How does a small binder grip a surface where greasy side chains lie beside charged ones and exposed backbone? It has to cover the nonpolar patches without stranding polar groups away from water. That is the problem posed by this site on a pyridoxamine 5'-phosphate oxidase family protein from Propionibacteriaceae.

The target sequence: MAIPRDDFVRYVTDHPLGVVSTHDAERGPEAALLTLAPLPDGDVLFDTQVSSRKAHNLAADPRVALVIGTTEESSIQVEGTAAFPADAAEQRAWAAAYEARFPDSQAADAAFTIVRVHPHWLRHYIVGDTIHEGPVDWA

The starting minibinder, 82 residues long: SEEDRRILRAIHARALAILVQDDDEGREQARTLAKELKALARQYDFEPLSRRIVEKAIGNLEDYANGAPADLPRLFSIFNLG

This is the structural model for those sequences.
């Protein structure tokens, strides 16, 4: 069974650096290190330039993987689905949520978009502990 | 611009090296770099987005120089250009 939602949200809050992996049909998998902001429902936000490879890859194929917590002691692997804001109001709302965590970011600038990742599978690895993995089952 | 990006990458690398020192020497280096960046911002014609990034970097460095903890996620969020 995957970790509880509140534990996941706390983990991302405490370990906001992660690797985002996206896929291009010709180039294959691509990865980048970024800062991640969790939402209370367990979704994860990141910003990226609208011109980035990440933005183009996810527009064509919304499947995304995350590795959260680049520490020697633990990490969480995420399989999820990415979404872009449906309109300007949603973009402002997601940018505001991201900026609440990272007030020095330029997430509201027109050069950026906010991507929202909905997790559906998690694996929590802790050095010296039992691995906890499985489908997300948050009600 | 490409030149702005090159300058921003160099600033990010220097700031990262300073923050990972996590000592009094690093805090003094942060103060020195912040002064250097203020001078650069007065003399170099950064594009508006790049200028805001430099201004946020100055604030991060000054906070660290003045005793704030090293905040590496904050630093990454300032320079998230990818």
């Amino acid at each position: 069974m995957a970790i509880p939602r509140d534990d996941f949200v706390r983990y991302v809050t405490d370990h906001p650096l992660g690797v985002v992996s996206t896929h291009d049909a010709e180039r294959g998998p691509e990865a980048a290190l970024l800062t991640l902001a969790p939402l209370p429902d367990g979704d994860v936000l990141f910003d990226t330039q609208v011109s980035s490879r990440k933005a183009h890859n996810l527009a064509a194929d919304p499947r995304v993987a995350l590795v959260i917590g680049t520490t020697e002691e633990s990490s969480i692997q995420v399989e999820g689905t990415a979404a872009f804001p449906a309109d300007a109001a949603e973009q402002r709302a997601w940018a505001a949520a991201y900026e609440a965590r990272f007030p020095d970011s330029q997430a509201a600038d027109a050069a950026f978009t906010i991507v929202r990742v909905h997790p559906h599978w998690l694996r929590h690895y802790i050095v010296g502990d039992t691995i906890h993995e499985g489908p997300v089952d948050w009600a | 611009s490409e030149e702005d990006r090159r300058i921003l990458r160099a600033i990010h690398a220097r700031a990262l090296a300073i923050l990972v020192q996590d000592d009094d020497e690093g805090r003094e280096q942060a103060r020195t770099l912040a002064k250097e960046l203020k001078a650069l911002a007065r003399q170099y014609d950064f594009e508006p987005l790049s200028r805001r990034i430099v201004e946020k970097a100055i604030g991060n460095l000054e906070d660290y120089a003045n005793g704030a903890p090293a905040d590496l996620p904050r630093l990454f969020s300032i320079f998230n250009l990818g």

None of these binders has been made or tested; all structures and outcomes are computed. Each step changes the incumbent, the best design so far.

## Step 1: P73F, S77T, I78H

How do P73F, S77T and I78H change affinity? They are predicted to lower it sharply. The original helix 4 residues rest against the target's P16, F102 and D104, respectively. The variant cannot be placed reliably, so no single change can be blamed.

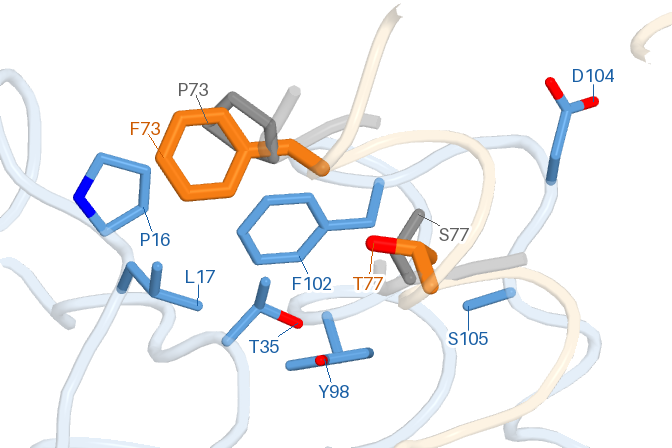
P73F and S77T near target P16 and F102, with old side chains gray, new ones orange and target residues blue. Only one of the repeated predictions is pictured each time, with dashes for its possible hydrogen bonds; the discussion ignores those that don't recur across predictions.

## Step 2: P73Y

Does the design bind better with P73Y? No, it is predicted to bind worse. Tyrosine keeps target P16 and reaches L17, but helix 3 contacts rearrange: some form, while binder R52 loses its hold on target Q106. The ring may be too bulky here.

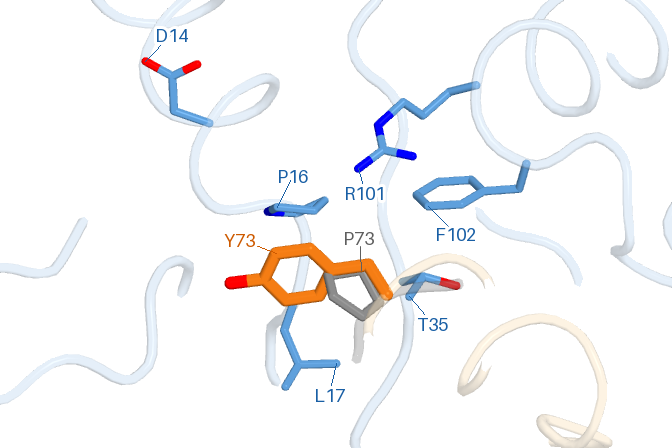
P73Y beside target P16, L17 and F102.

## Step 3: L49I

How does L49I rate? Harmful, by prediction. On helix 3, leucine lies against target Q106, D109 and F112. Isoleucine loses D109, suggesting that branching nearer the backbone fits less well.

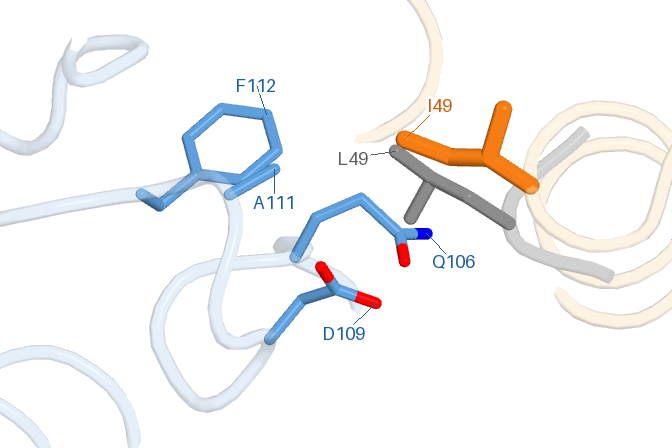
L49I beside target Q106, D109 and F112.

## Step 4: L49Y, R74D, F76L

Are L49Y, R74D and F76L a gain, a loss or a wash? A large predicted loss, with no dependable binding pose. Besides replacing L49, they remove helix 4's ring against target L17 and L33 and its salt bridge to target D104. Binder D74 might repel that aspartate, but its effect is not isolated.

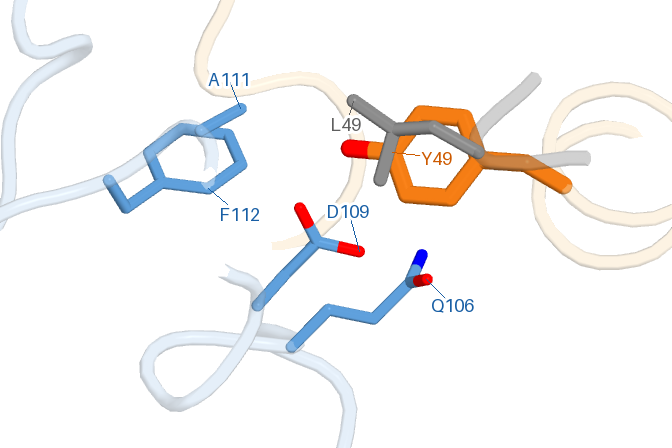
L49Y near target Q106, D109 and F112.

## Step 5: A10G

Does A10G help or hurt? It hurts predicted binding. Neither residue makes lasting contact with the target, so the cause seems indirect. Glycine may loosen helix 1.

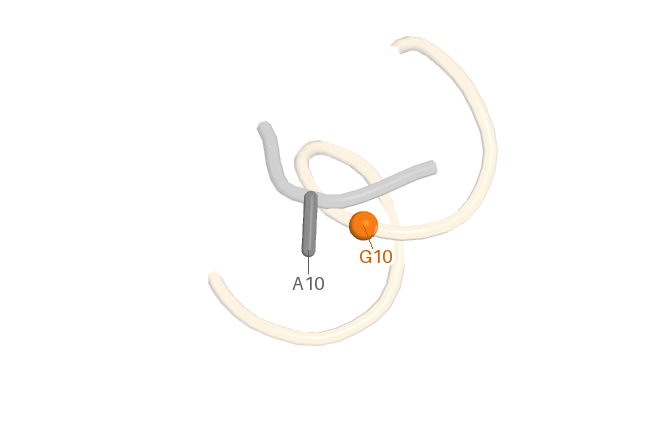
A10G, with no target residue close enough to draw.

## Step 6: K56Q, N80M, L81H

Do K56Q, N80M and L81H make the binder stick better? No, modelled binding worsens. Helix 3 loses its salt bridge to target D104, and tail position 80 loses its hydrogen bonds to target D47. Binder H81 picks up target D47, S105 and F112, apparently without compensating.

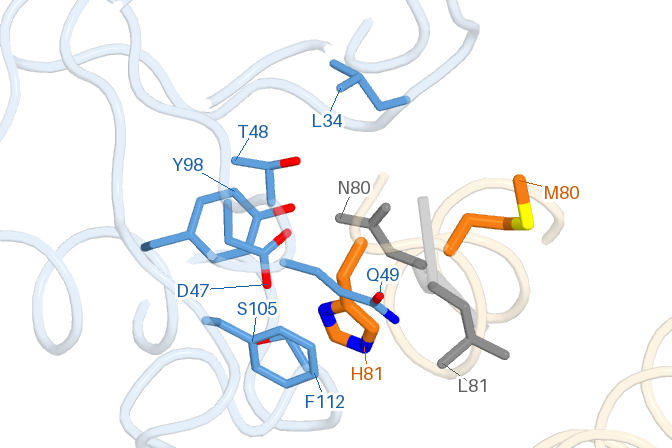
L81H and N80M near target D47, Q49 and F112.

## Step 7: P73V

What does P73V do to affinity? It leaves the prediction about level, and the incumbent stays. Valine keeps target P16 and adds F102. A compact nonpolar residue seems an adequate substitute on this greasy patch.

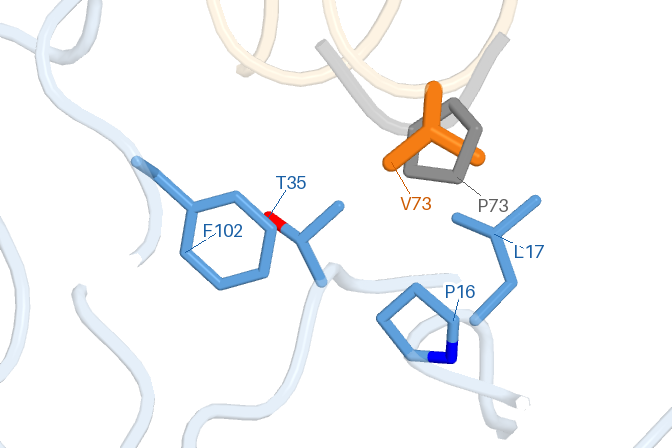
P73V beside target P16 and F102.

## Step 8: A41L, N80P, G82N

Is binding better with A41L, N80P and G82N? Yes, it is predicted to improve, and all three join the incumbent. In the tail, P80 trades hydrogen bonds to target D47 for contact with F112. Binder N82 keeps glycine's backbone bond to target K54, drops T48 and bonds to the L33 backbone. Position 41, on helix 2, makes no lasting contact either way. The credit cannot be divided here.

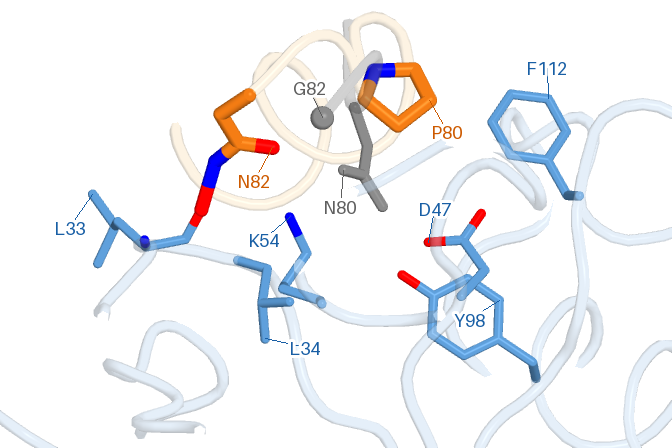
G82N and N80P among target L33, D47, K54 and F112.

## Step 9: P80N

How does the reversion P80N rate? Very harmful to predicted binding. Asparagine only grazes target F112, where proline sits snugly, and does not recover its bonds to D47. The tail gains backbone bonds to target T48 and Q49, to no avail. Proline itself matters, perhaps through both packing and stiffness.

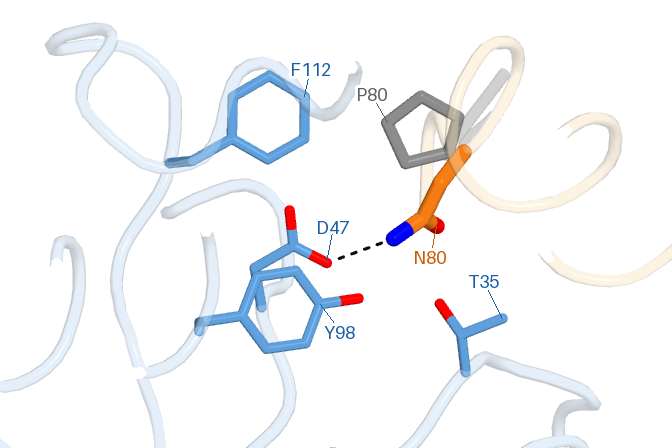
P80N near target T35, D47 and F112.

## Step 10: L49K, P73N, P80N

Gain, loss or wash for L49K, P73N and P80N? A large computed loss. Positions 49 and 80 both leave target F112, and position 73 leaves target L17, which the incumbent's proline now reaches. Although N80 bonds to target D47, the binder shifts and its K56 salt bridge breaks. Lost nonpolar contact plausibly contributes.

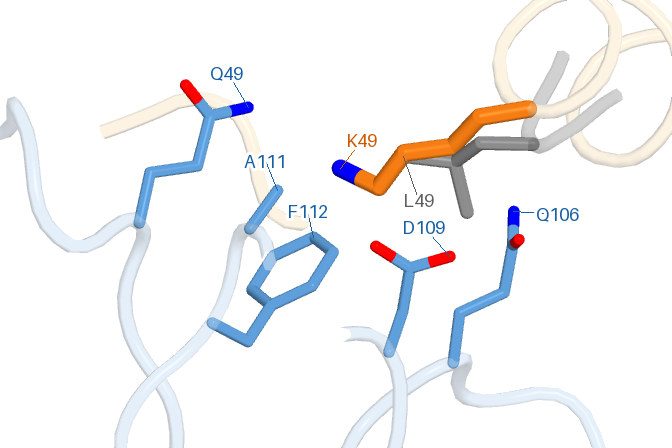
L49K near target Q106, D109 and F112.

## Step 11: H12F

Does H12F hurt or help? It helps predicted binding and is carried forward. Neither residue at this helix 1 position steadily touches the target, so contacts do not explain the gain. Better packing within the binder is one possibility.

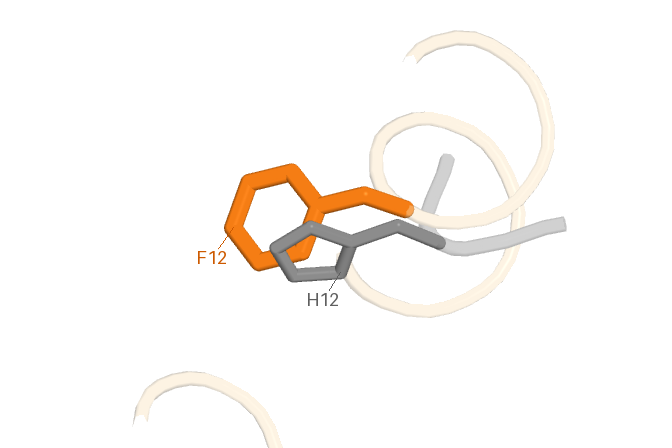
H12F, with no target residue near enough to show.

## Step 12: K56L

Would K56L make the binder hold tighter? No, predicted binding is far worse. Lysine lies against target D104 and pairs with its charge, whereas the leucine variant finds no convincing placement. This acidic spot appears to need a positive partner.

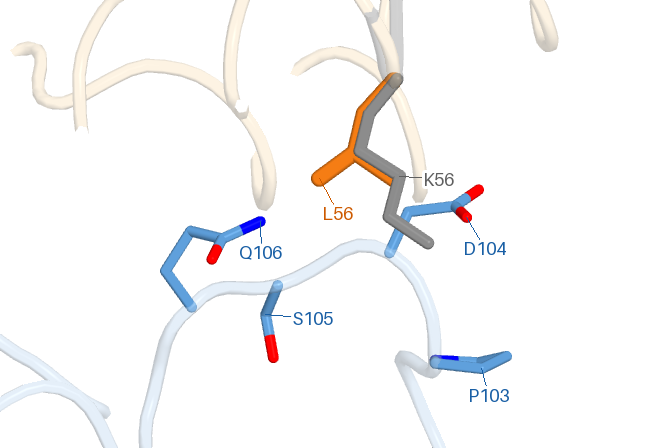
K56L laid onto the earlier design's pose, near target P103, D104 and Q106.

## Step 13: L49A

How does L49A affect affinity? It is expected to lower it greatly. Alanine makes a backbone hydrogen bond to target Q106 but gives up leucine's packing against Q106, D109 and F112. A methyl group is probably too short to fill this space.

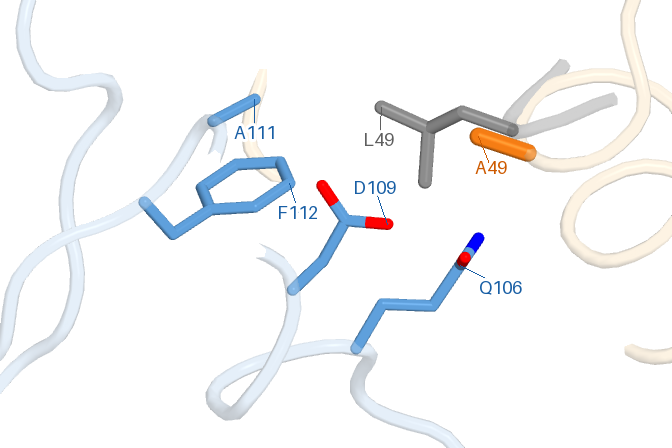
L49A beside target Q106, D109 and F112.

## Step 14: P73Q

Does the binder do better with P73Q? No, computed binding is worse. Proline touches target P16 and L17, while glutamine keeps only P16. A flexible, polar side chain seems poorly matched to these nonpolar neighbors.

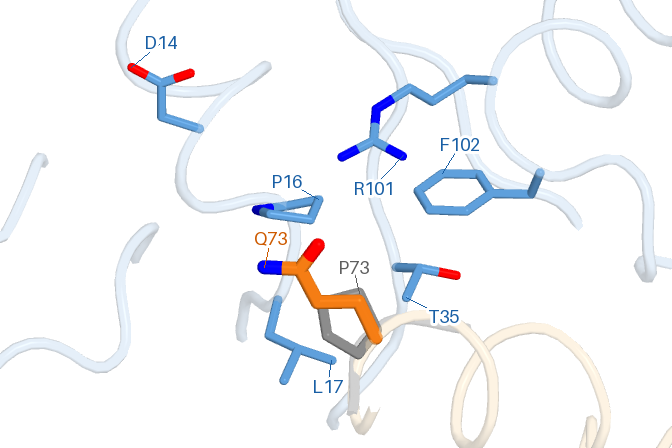
P73Q beside target P16 and L17.

## Step 15: I53M

How should I53M be rated? Beneficial in the prediction, and it enters the incumbent. On helix 3, isoleucine just brushes target Q106. Methionine brushes F112 too, and binder L49 gains a backbone bond to target Q106. The longer, unbranched chain may help the helix settle.

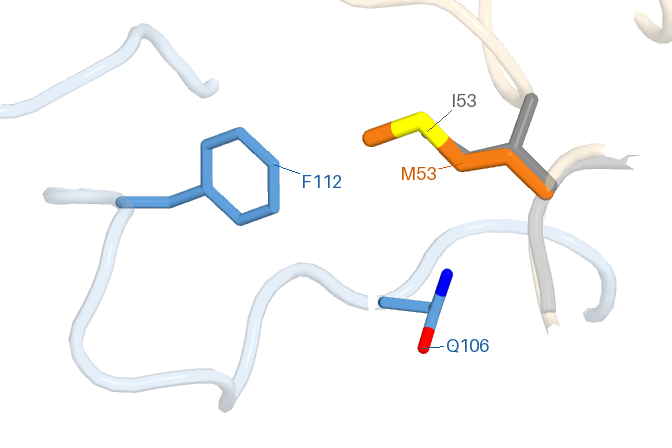
I53M near target Q106 and F112.

## Step 16: P80N

On this newer incumbent, is P80N a gain, a loss or a wash? A predicted loss. This time asparagine keeps proline's packing against target D47 and F112 and adds hydrogen bonds to D47. Contacts therefore miss the cause, which may be the loss of proline's rigidity.

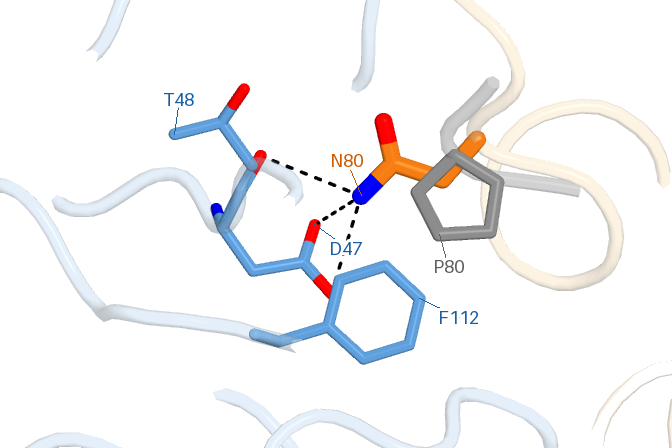
P80N beside target D47, T48 and F112.

## Step 17: R52K, N60F, F76H

Do R52K, N60F and F76H help or hurt? They hurt modelled binding. On helix 3, lysine still touches target Q106 but lacks arginine's hydrogen bond to it and salt bridge to D109. Binder H76 keeps target L17 and L33, though with a more polar ring, and position 60 stays unengaged. Any of the three could contribute.

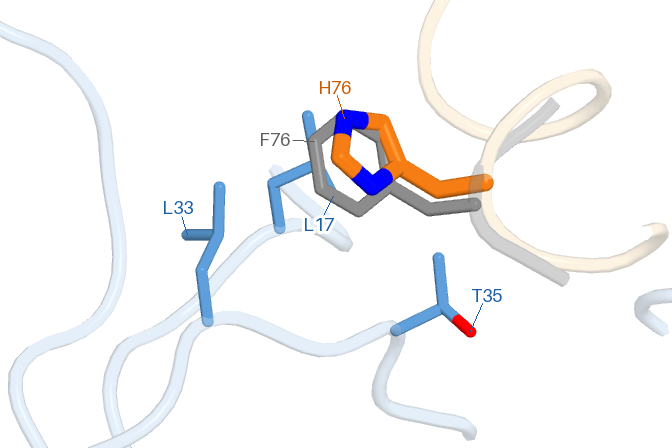
F76H beside target L17, L33 and T35.

## Step 18: R52K, P80G, L81G

Does the binder stick better with R52K, P80G and L81G? No, it is predicted to stick less well. Position 52 again loses its polar links, G80 only skims target D47 and F112, and binder N82 loses its bonds to target L33 and K54. Adjacent glycines may leave the tail too mobile, though R52K clouds that reading.

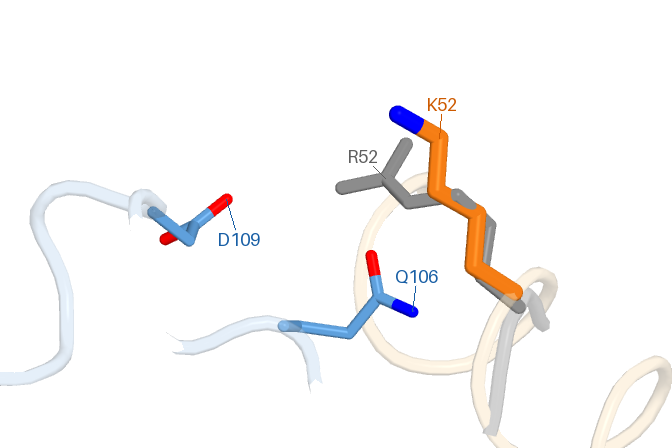
R52K beside target Q106 and D109.

## Step 19: M53V

How does M53V change affinity? It is predicted to lower it. Valine still grazes target Q106 but no longer reaches F112, although binder P80 gains a backbone bond to target Q49. As with isoleucine, a shorter, branched chain seems to fit less well.

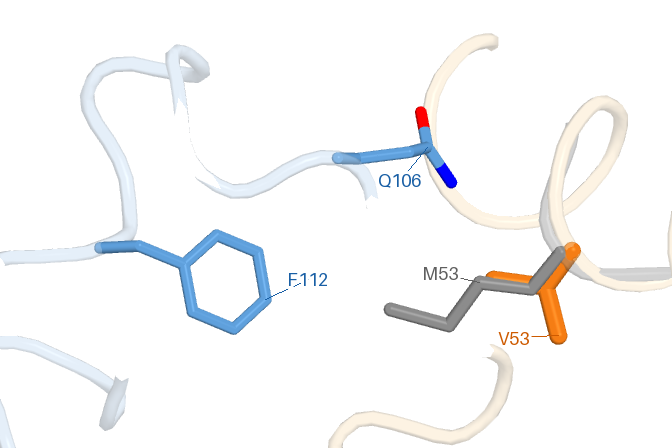
M53V near target Q106 and F112.

## What this target wants

The best design comes from step 15 and carries H12F, A41L, I53M, N80P and G82N. It is predicted to bind far better than the start, with a confidently modelled interface.

Its sequence: SEEDRRILRAIFARALAILVQDDDEGREQARTLAKELKALLRQYDFEPLSRRMVEKAIGNLEDYANGAPADLPRLFSIFPLN

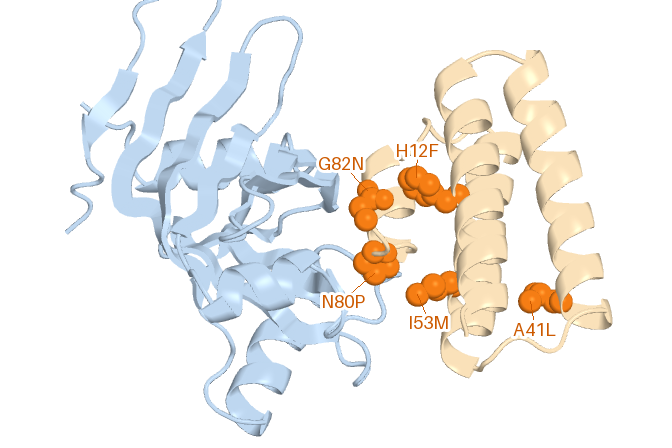
The final complex, with the target pale blue, the binder pale orange and side chains that differ from the start as orange spheres.

On binder helix 3, the predictions favor leucine at 49 against target Q106, D109 and F112, with methionine nearby at 53. They also favor positive charges facing the target's acidic loop: binder K56 and R74 at target D104, and binder R52 at target D109. Of these charges, only K56 is changed alone.

On helix 4, they favor compact, nonpolar proline or valine at 73 against target P16. Binder F76 covers target L17 and L33, while S77 and I78 meet target F102 and D104, though these three are varied only in groups. In the tail, proline is preferred at 80, and N82 supplies hydrogen bonds to target L33 and K54. Away from the interface, phenylalanine is favored at 12.

The predictions discourage shrinking or reshaping L49, removing the charge at 56, bulky or polar residues at 73, and glycine at 10. They also weigh against trading P80 for asparagine, even when that adds hydrogen bonds.